# Editing an antibody Fv against 6-carboxy-5,6,7,8-tetrahydropterin synthase

The target is 6-carboxy-5,6,7,8-tetrahydropterin synthase from Eubacteriales.

Target sequence: MIDYYKCQYHFNASHSFDGNKEQAHSHTFTMILYIRNYSGRDMDFKRLDRMIEIFLGRYEGMYLNELPCFAGNASIEAIGDYFYEQLKIKLSELNAELMQLDIGDTPLGVYQVCDRILLPTVNEKRSRENLEAILFYKKQMPDQKK

Starting Fv and first reference, with heavy chain (HC) and light chain (LC) each numbered sequentially: VH: DVQLQESGPSLVKPSQTLSLTCSVTGDSMSSGRRSWIRKFPGNRLEYMGYVSSDGSAKYNPSLKSRISITRDTSKNQYYLDLNSVTTEDTATYYCANFEFEYWGQGTLVTVSA VL: DIVLTQSPATLSVTPGNSVSLSCRASQSVKVKLHWYQQKSHESPRLLIKYVEELSSGIPSRFSGSGSGTDFTLSINSVETEDFGMYFCQQSKSSLYTFGGGTKLEIK

Backbone model:
Amino acid sequence: MIDYYKCQYHFNASHSFDGNKEQAHSHTFTMILYIRNYSGRDMDFKRLDRMIEIFLGRYEGMYLNELPCFAGNASIEAIGDYFYEQLKIKLSELNAELMQLDIGDTPLGVYQVCDRILLPTVNEKRSRENLEAILFYKKQMPDQKK
Amino acid sequence: DVQLQESGPSLVKPSQTLSLTCSVTGDSMSSGRRSWIRKFPGNRLEYMGYVSSDGSAKYNPSLKSRISITRDTSKNQYYLDLNSVTTEDTATYYCANFEFEYWGQGTLVTVSA
Amino acid sequence: DIVLTQSPATLSVTPGNSVSLSCRASQSVKVKLHWYQQKSHESPRLLIKYVEELSSGIPSRFSGSGSGTDFTLSINSVETEDFGMYFCQQSKSSLYTFGGGTKLEIK
């Protein structure tokens, strides 16, 4: 069993999927970090929240397509992939592992990114609603039929 | 490597237009803001404004009636025009990239009769 | 406009000692506060972005702190190459402003 913290953050920005600024839409982005603490001590949430506030400061209030890191592509997938790689590095400085990042610009659409596959315990029934998550988790285990 | 270099006249007469060019190498102008900043003799820095990759610009209100910042993506250059200069416009002019990680070397422009 | 007030205007220090430079904003800039060094006859050099993030190649003796309206640049064990002007800059507004600067000089 892997224990982790689920930490939720918000920032406001605009983006367009075709790069046309006149078609840009402003959103409140919701970002959820799934964090494993390696220190053997309680997570220092004050340090974590401060680090995330600083990290998100570059994007807050921006038209994301204008940023060099999103040149040509500020889709939710591009943003999620970039944030995941950057925050893995930042969290390692806190002796923590970023297990997964979820990001959404609407309540109905959430993009998920992770390096590892986490499977339910074998003695529990697997469900079809986990199929998409299982595809992300398959990196660490053989394929299994449901 | 990203490099920025200012070019233009070092001496301009009052009431004329100061025109400078920033040449960019090692970076695409397809994204980001391209800025002009000036430093007055008393070590005061003033942000003059920017042009975005889509050609739109925003200017310091104190300069708005006199300033124009434009770009030419085919030449990888952007430009500063400052109209109706006075001796108070004597300064070192810098171009800088988005987030000001890279600056040009600066060009001193003296406004005098 | 967001006004940034730096203090002191001049700071004299013996190399090896530590110093702190203040930047105070007329309204909250949240974390959109950055620090620059400028030596004589050189272009400004980005030291710290977003309050605390060291720019590439900047020595760890530089650090930043603060939030909202009150910000501090700290230099631990000042070296001779650190003397020069230091400016803060805000990017909360799209019309960026700079502080008036602090001159760091040898005592």

Every structure and outcome here is a computer prediction, with no laboratory measurement behind it.

## Trial 1: F to V at HC position 98

Problem: Does this CDR-H3 edit disrupt the binder's association with the target?

Solution: Yes, predicted association weakens, and the reference stays. HC F98 rests against target M62, L67 and P68, while V98 makes no lasting contact. Valine is probably too short to reach this hydrophobic patch.

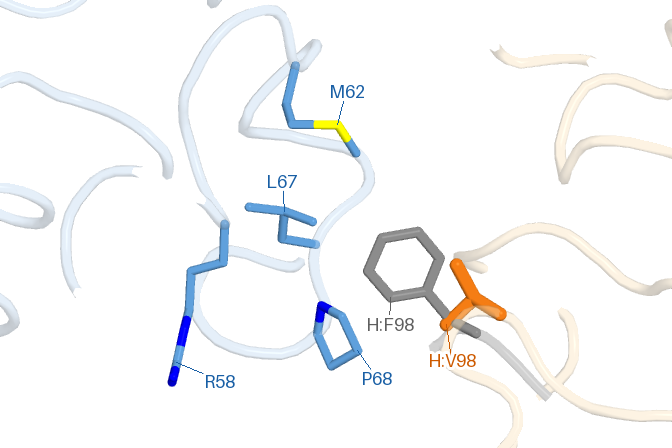
F to V at HC position 98, with the old side chain gray, the new one orange, and target R58, M62, L67 and P68 blue. Only one of the repeated predictions is pictured each time, with dashes for its possible hydrogen bonds; the text follows the consensus of the predictions, so the two can differ.

## Trial 2: S to D at HC position 52, E to I at HC position 99, V to I at LC position 31

Problem: Is binding up, down or flat after these three edits?

Solution: Predicted binding is far down, and none is kept. In the reference, HC S52 hydrogen-bonds to target E66, HC E99 forms a salt bridge with target R58, and LC V31 lies against target E53 and I54. The variant cannot be placed reliably. An acid beside target E66 or the lost bridge could hurt, but their effects cannot be separated.

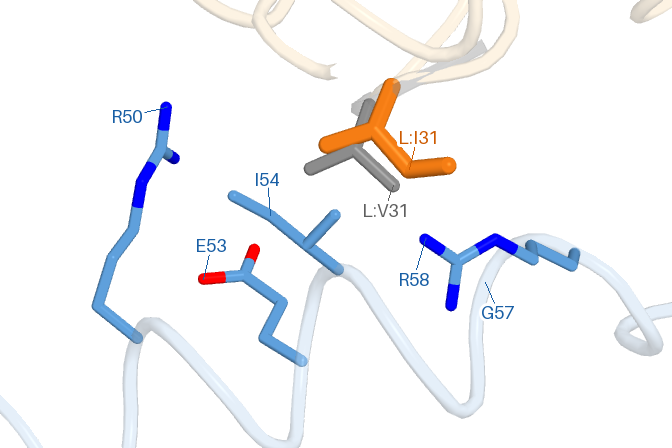
V to I at LC position 31, with target R50, E53, I54, G57 and R58.

## Trial 3: E to D at LC position 52

Problem: With this CDR-L2 edit, would the complex be more or less stable?

Solution: Much less stable in the prediction, so the reference stays. LC E52 forms a salt bridge with R50 on a target helix. D52 loses it and only grazes target I54, although LC V31 gains contact with target G57. Aspartate keeps the charge but is one carbon shorter, which suggests that reach matters.

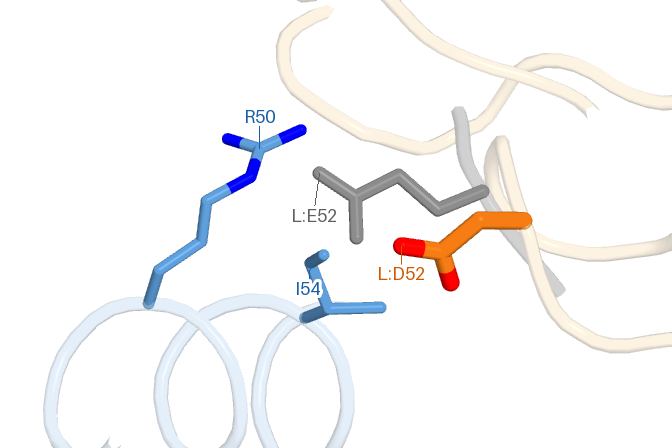
E to D at LC position 52, with target R50 and I54.

## Trial 4: S to Y at HC position 31, S to R at HC position 52, F to L at HC position 100

Problem: What verdict would you give these edits, one in each HC CDR?

Solution: Favourable; predicted binding goes up, and all three enter the reference. HC Y31 covers target P68 and A71, where serine meets only A71. HC R52 replaces a hydrogen bond to target E66 with a salt bridge, though it also lies against the like-charged target K21. HC position 100 makes no lasting contact before or after.

Elsewhere, target R58 switches its salt bridge from HC E99 to LC E53, and LC Y50 leaves target G57. Wider packing and the bridge to E66 plausibly help, but no single edit can take the credit here.

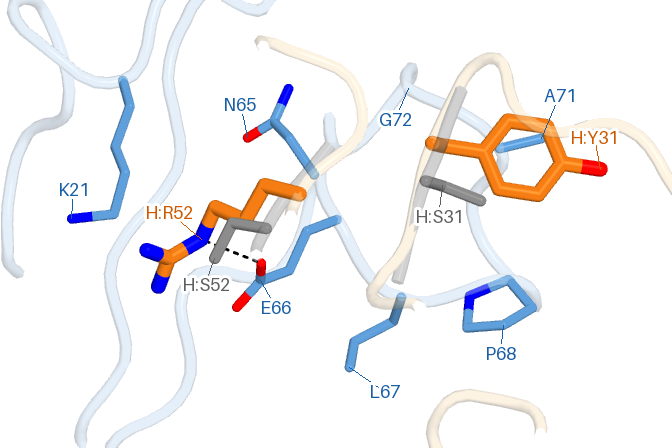
S to Y at HC position 31 and S to R at HC position 52, with target residues including K21, E66, P68 and A71.

## Trial 5: K to W at LC position 32, E to D at LC position 52, E to Y at LC position 53

Problem: Do these CDR-L1 and CDR-L2 edits disrupt association?

Solution: Yes, predicted association is severely disrupted, and the reference stays. There, LC K32 hydrogen-bonds to the backbone of target E60, LC E52 pairs with target R50, and LC E53 with target R58 and K90. The variant's placement is uncertain. The edit at 52 is already costly alone in trial 3, so the other two cannot be judged.

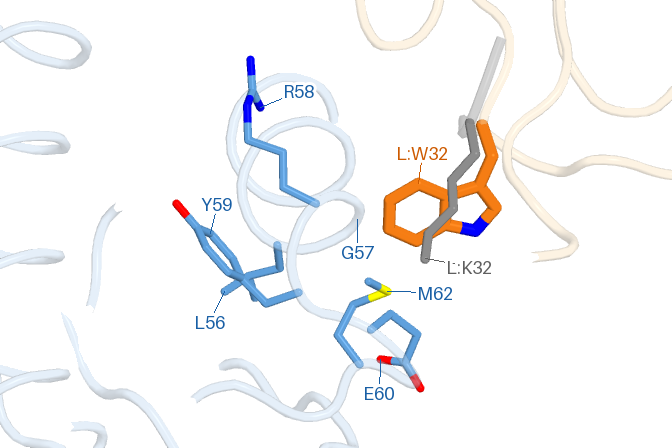
K to W at LC position 32, laid onto the earlier design's pose, with target L56 through E60 and M62.

## Trial 6: S to T at HC position 28

Problem: Up, down or flat: where does binding go after this CDR-H1 edit?

Solution: Predicted binding is about flat, and the edit is not kept. Neither residue holds a contact with the target, so the added methyl group probably has little to act on.

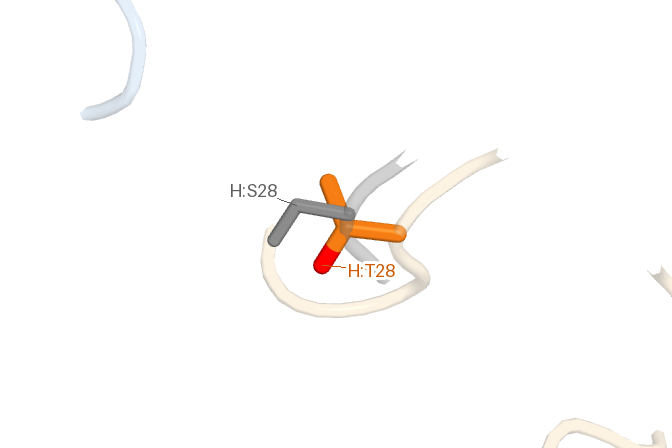
S to T at HC position 28, with no target residue close enough to draw.

## Trial 7: F to I at HC position 98

Problem: Would isoleucine here make the complex more or less stable?

Solution: More stable, as modelled, and this becomes the reference. HC I98 contacts target E66 and P68, where the ring meets M62, L67 and P68. HC E99 takes target R58 back from LC E53, LC K32 gains a hydrogen bond to the backbone of target G57, and LC Y50 returns to G57. Meanwhile, HC Y31 loses target P68, and HC G32 loses its backbone hydrogen bond to target E66.

Isoleucine may let neighbouring loops settle while keeping a reach that valine lacks, though the valine trial uses a different reference.

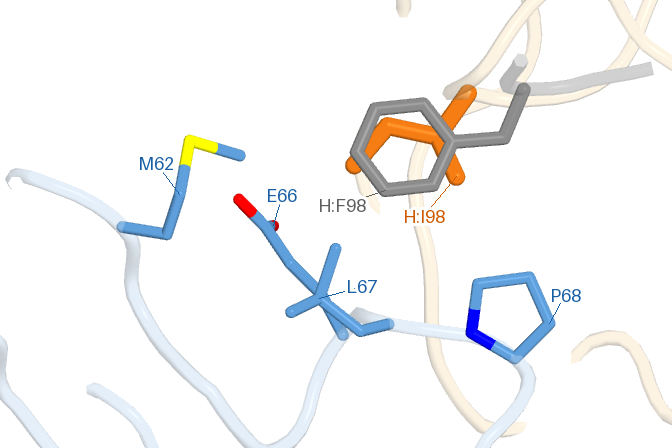
F to I at HC position 98, with target M62, E66, L67 and P68.

## Trial 8: S to T at HC position 28, G to T at HC position 32

Problem: What is your verdict on these two threonines in CDR-H1?

Solution: Favourable; computed binding rises, and both join the reference. HC G32 only brushes target E66, whereas T32 sits against it and hydrogen-bonds to its backbone. HC Y31 also gains contact with target E66 and P68. T32 is the likelier cause, since HC T28 still has no lasting contact and is neutral alone in trial 6.

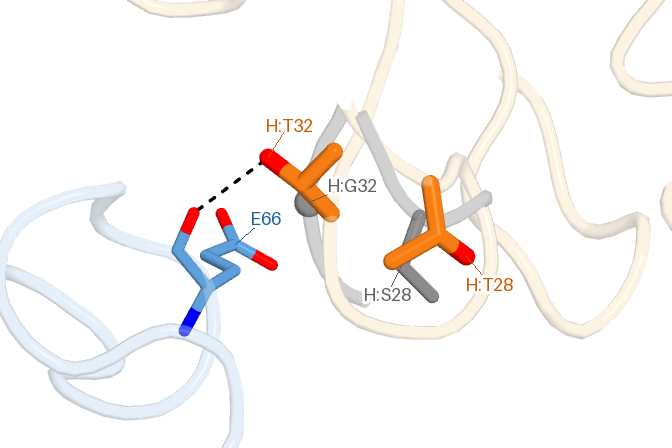
G to T at HC position 32 and S to T at HC position 28, with target E66.

## Trial 9: E to D at HC position 99

Problem: Does this CDR-H3 edit disrupt association?

Solution: Yes, predicted association weakens, and the reference keeps HC E99. Both acids form a salt bridge with target R58, so the contacts do not explain the loss.

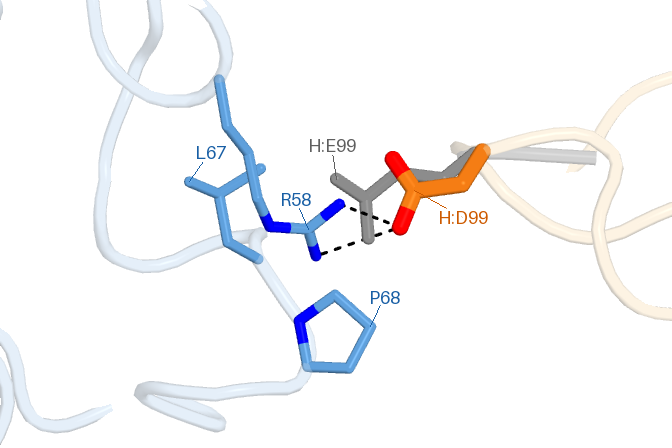
E to D at HC position 99, with target R58, L67 and P68.

## Trial 10: Y to S at HC position 31

Problem: Is binding up, down or flat with the starting serine back in place?

Solution: Far down in the prediction, so the reference stays. HC Y31 spreads over target loop residues E66, P68, A71 and G72. S31 only skims E66, and HC I98 also loses target P68. The ring seems to supply a broad packing surface that serine cannot.

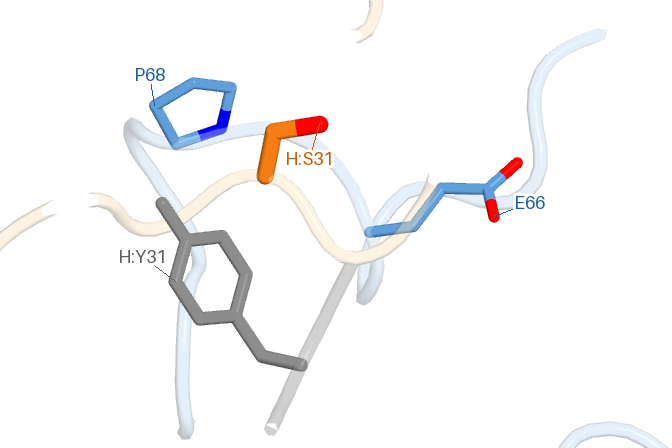
Y to S at HC position 31, with the old binder laid onto the new pose, beside target E66 and P68.

## Trial 11: Y to L at HC position 31, R to K at HC position 33, E to I at LC position 52

Problem: With these three edits, would the complex be more or less stable?

Solution: It is predicted to be much less stable, and none is kept. No reliable binding arrangement emerges. The edits remove the HC Y31 ring, replace the HC R33 that pairs with target E66, and take away the LC acid facing target R50. Any of these could contribute.

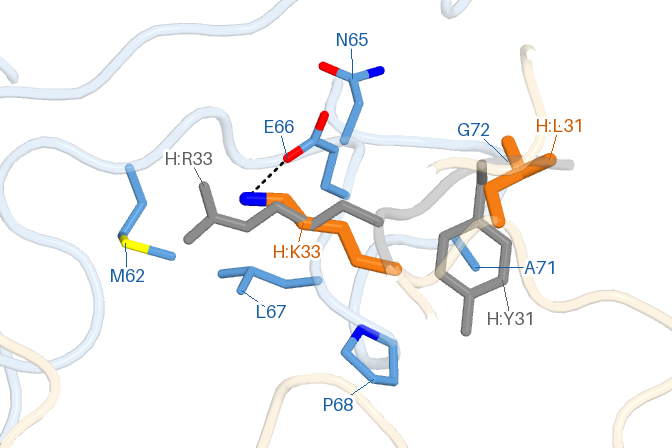
Y to L at HC position 31 and R to K at HC position 33, with target residues including E66, P68, A71 and G72.

## Trial 12: I to D at HC position 98

Problem: What verdict would you give an acid at this CDR-H3 position?

Solution: Strongly unfavourable; predicted binding falls sharply, and the reference stays. HC I98 nestles against target E66 and P68, which D98 hardly reaches. HC R33 loses its packing and salt bridge with target E66, and HC Y31 loses target P68, although LC E53 gains a bridge to target R58. A negative charge probably fits poorly beside an acid and a hydrophobic patch.

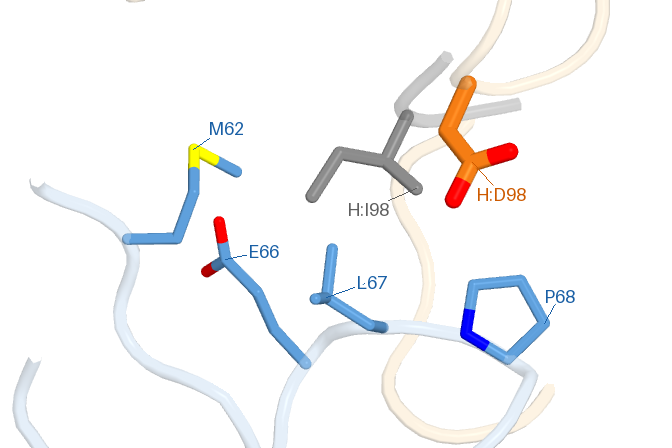
I to D at HC position 98, with target M62, E66, L67 and P68.

## Trial 13: Y to V at HC position 31

Problem: Does valine at this CDR-H1 position disrupt association?

Solution: Yes, modelled association suffers greatly, and the reference stays. Of tyrosine's partners, HC V31 keeps only target A71, and HC I98 loses target P68. A small hydrophobic side chain apparently cannot span this loop.

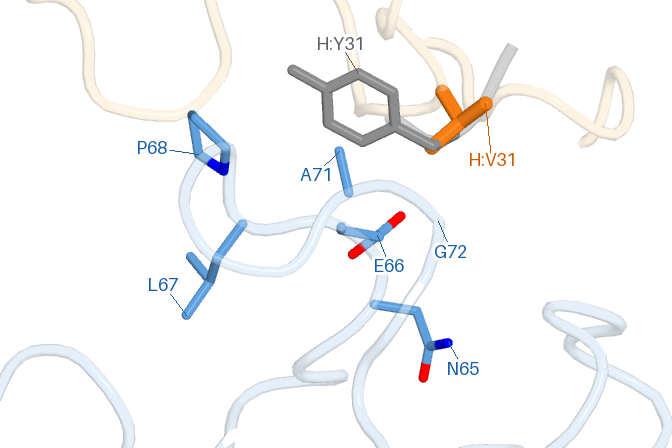
Y to V at HC position 31, with target N65 through P68, A71 and G72.

## Trial 14: Y to F at HC position 31, V to T at LC position 31

Problem: Up, down or flat: how does binding respond to this pair?

Solution: Predicted binding is far down, and neither edit is kept. HC F31 retains target A71 and G72 but loses E66 and P68. LC T31 meets target E53 and I54, as valine does. The tyrosine hydroxyl may help seat the ring, or a polar group may suit I54 poorly; this trial cannot tell which.

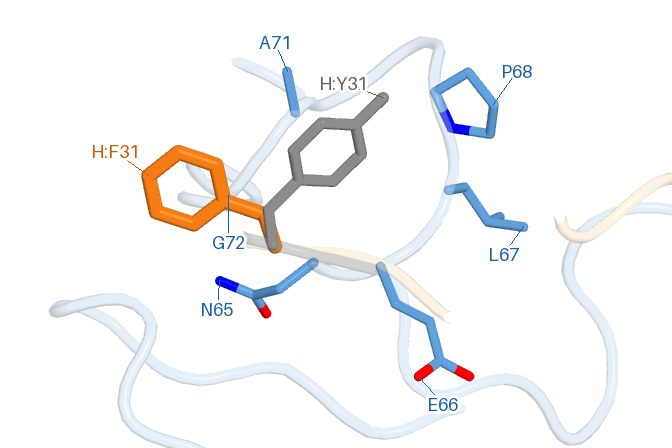
Y to F at HC position 31, with target N65 through P68, A71 and G72.

## Trial 15: R to L at HC position 52, V to M at LC position 51, E to G at LC position 52

Problem: Would these CDR-H2 and CDR-L2 edits leave the complex more or less stable?

Solution: Much less stable, by prediction, so the reference stays. There, HC R52 pairs with target E66, LC E52 pairs with target R50, and LC V51 and E52 rest on target I54. The variant's contacts are too uncertain to read. Removing charged partners from both chains is a plausible cause, but methionine may also contribute.

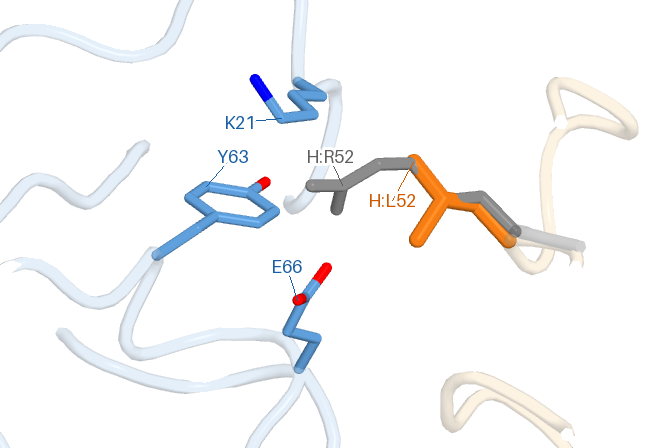
R to L at HC position 52, laid onto the earlier design's pose, with target K21, Y63 and E66.

## Trial 16: T to S at HC position 32, V to I at LC position 51

Problem: What verdict would you give these CDR-H1 and CDR-L2 edits?

Solution: Unfavourable; predicted binding goes down, and neither is kept. HC S32 preserves the hydrogen bond to the backbone of target E66 but loses the packing. LC I51 leaves target I54 and only brushes R50.

Elsewhere, HC E99 replaces HC Y31 against target P68 and yields target R58 to LC E53. Target G57 loses its bond to LC K32 and meets LC V31. Both edited sites may be sensitive to size, but neither is tested alone.

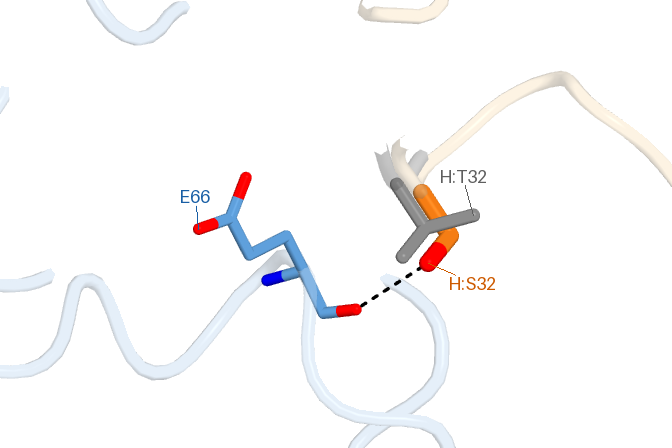
T to S at HC position 32, with target E66.

## The overall best design

The reference from trial 8 is the best, with predicted binding far above the start. Its edits are all on HC: S to T at position 28, S to Y at 31, G to T at 32, S to R at 52, F to I at 98 and F to L at 100.

Final sequence: VH: DVQLQESGPSLVKPSQTLSLTCSVTGDTMSYTRRSWIRKFPGNRLEYMGYVRSDGSAKYNPSLKSRISITRDTSKNQYYLDLNSVTTEDTATYYCANIELEYWGQGTLVTVSA VL: DIVLTQSPATLSVTPGNSVSLSCRASQSVKVKLHWYQQKSHESPRLLIKYVEELSSGIPSRFSGSGSGTDFTLSINSVETEDFGMYFCQQSKSSLYTFGGGTKLEIK

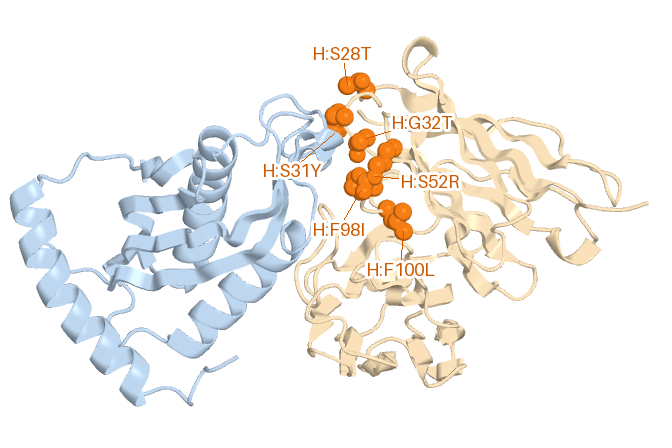
The whole final complex, with the target pale blue, the binder pale orange, and side chains that differ from the start as orange spheres.

## What this target wants from a binder

On the target loop from E66 to G72, the predictions favour tyrosine at HC 31 and a medium-sized hydrophobic residue, isoleucine, at HC 98. The favoured design also surrounds target E66 with a hydrogen bond to its backbone from HC T32 and salt bridges from HC R33 and R52, though these positions are edited only in combinations.

Along the target helix, the predictions favour glutamate over aspartate at LC 52, facing R50, and at HC 99, facing R58. LC V31 and V51 supply compact packing on target I54, LC Y50 covers target G57 and R58, and LC K32 and the backbone of LC G66 add hydrogen bonds.

The predictions argue against shortening either glutamate, putting a small residue at HC 31, or placing valine or aspartate at HC 98. Keeping the same charge or hydrophobic character is not enough: length and shape appear to matter too.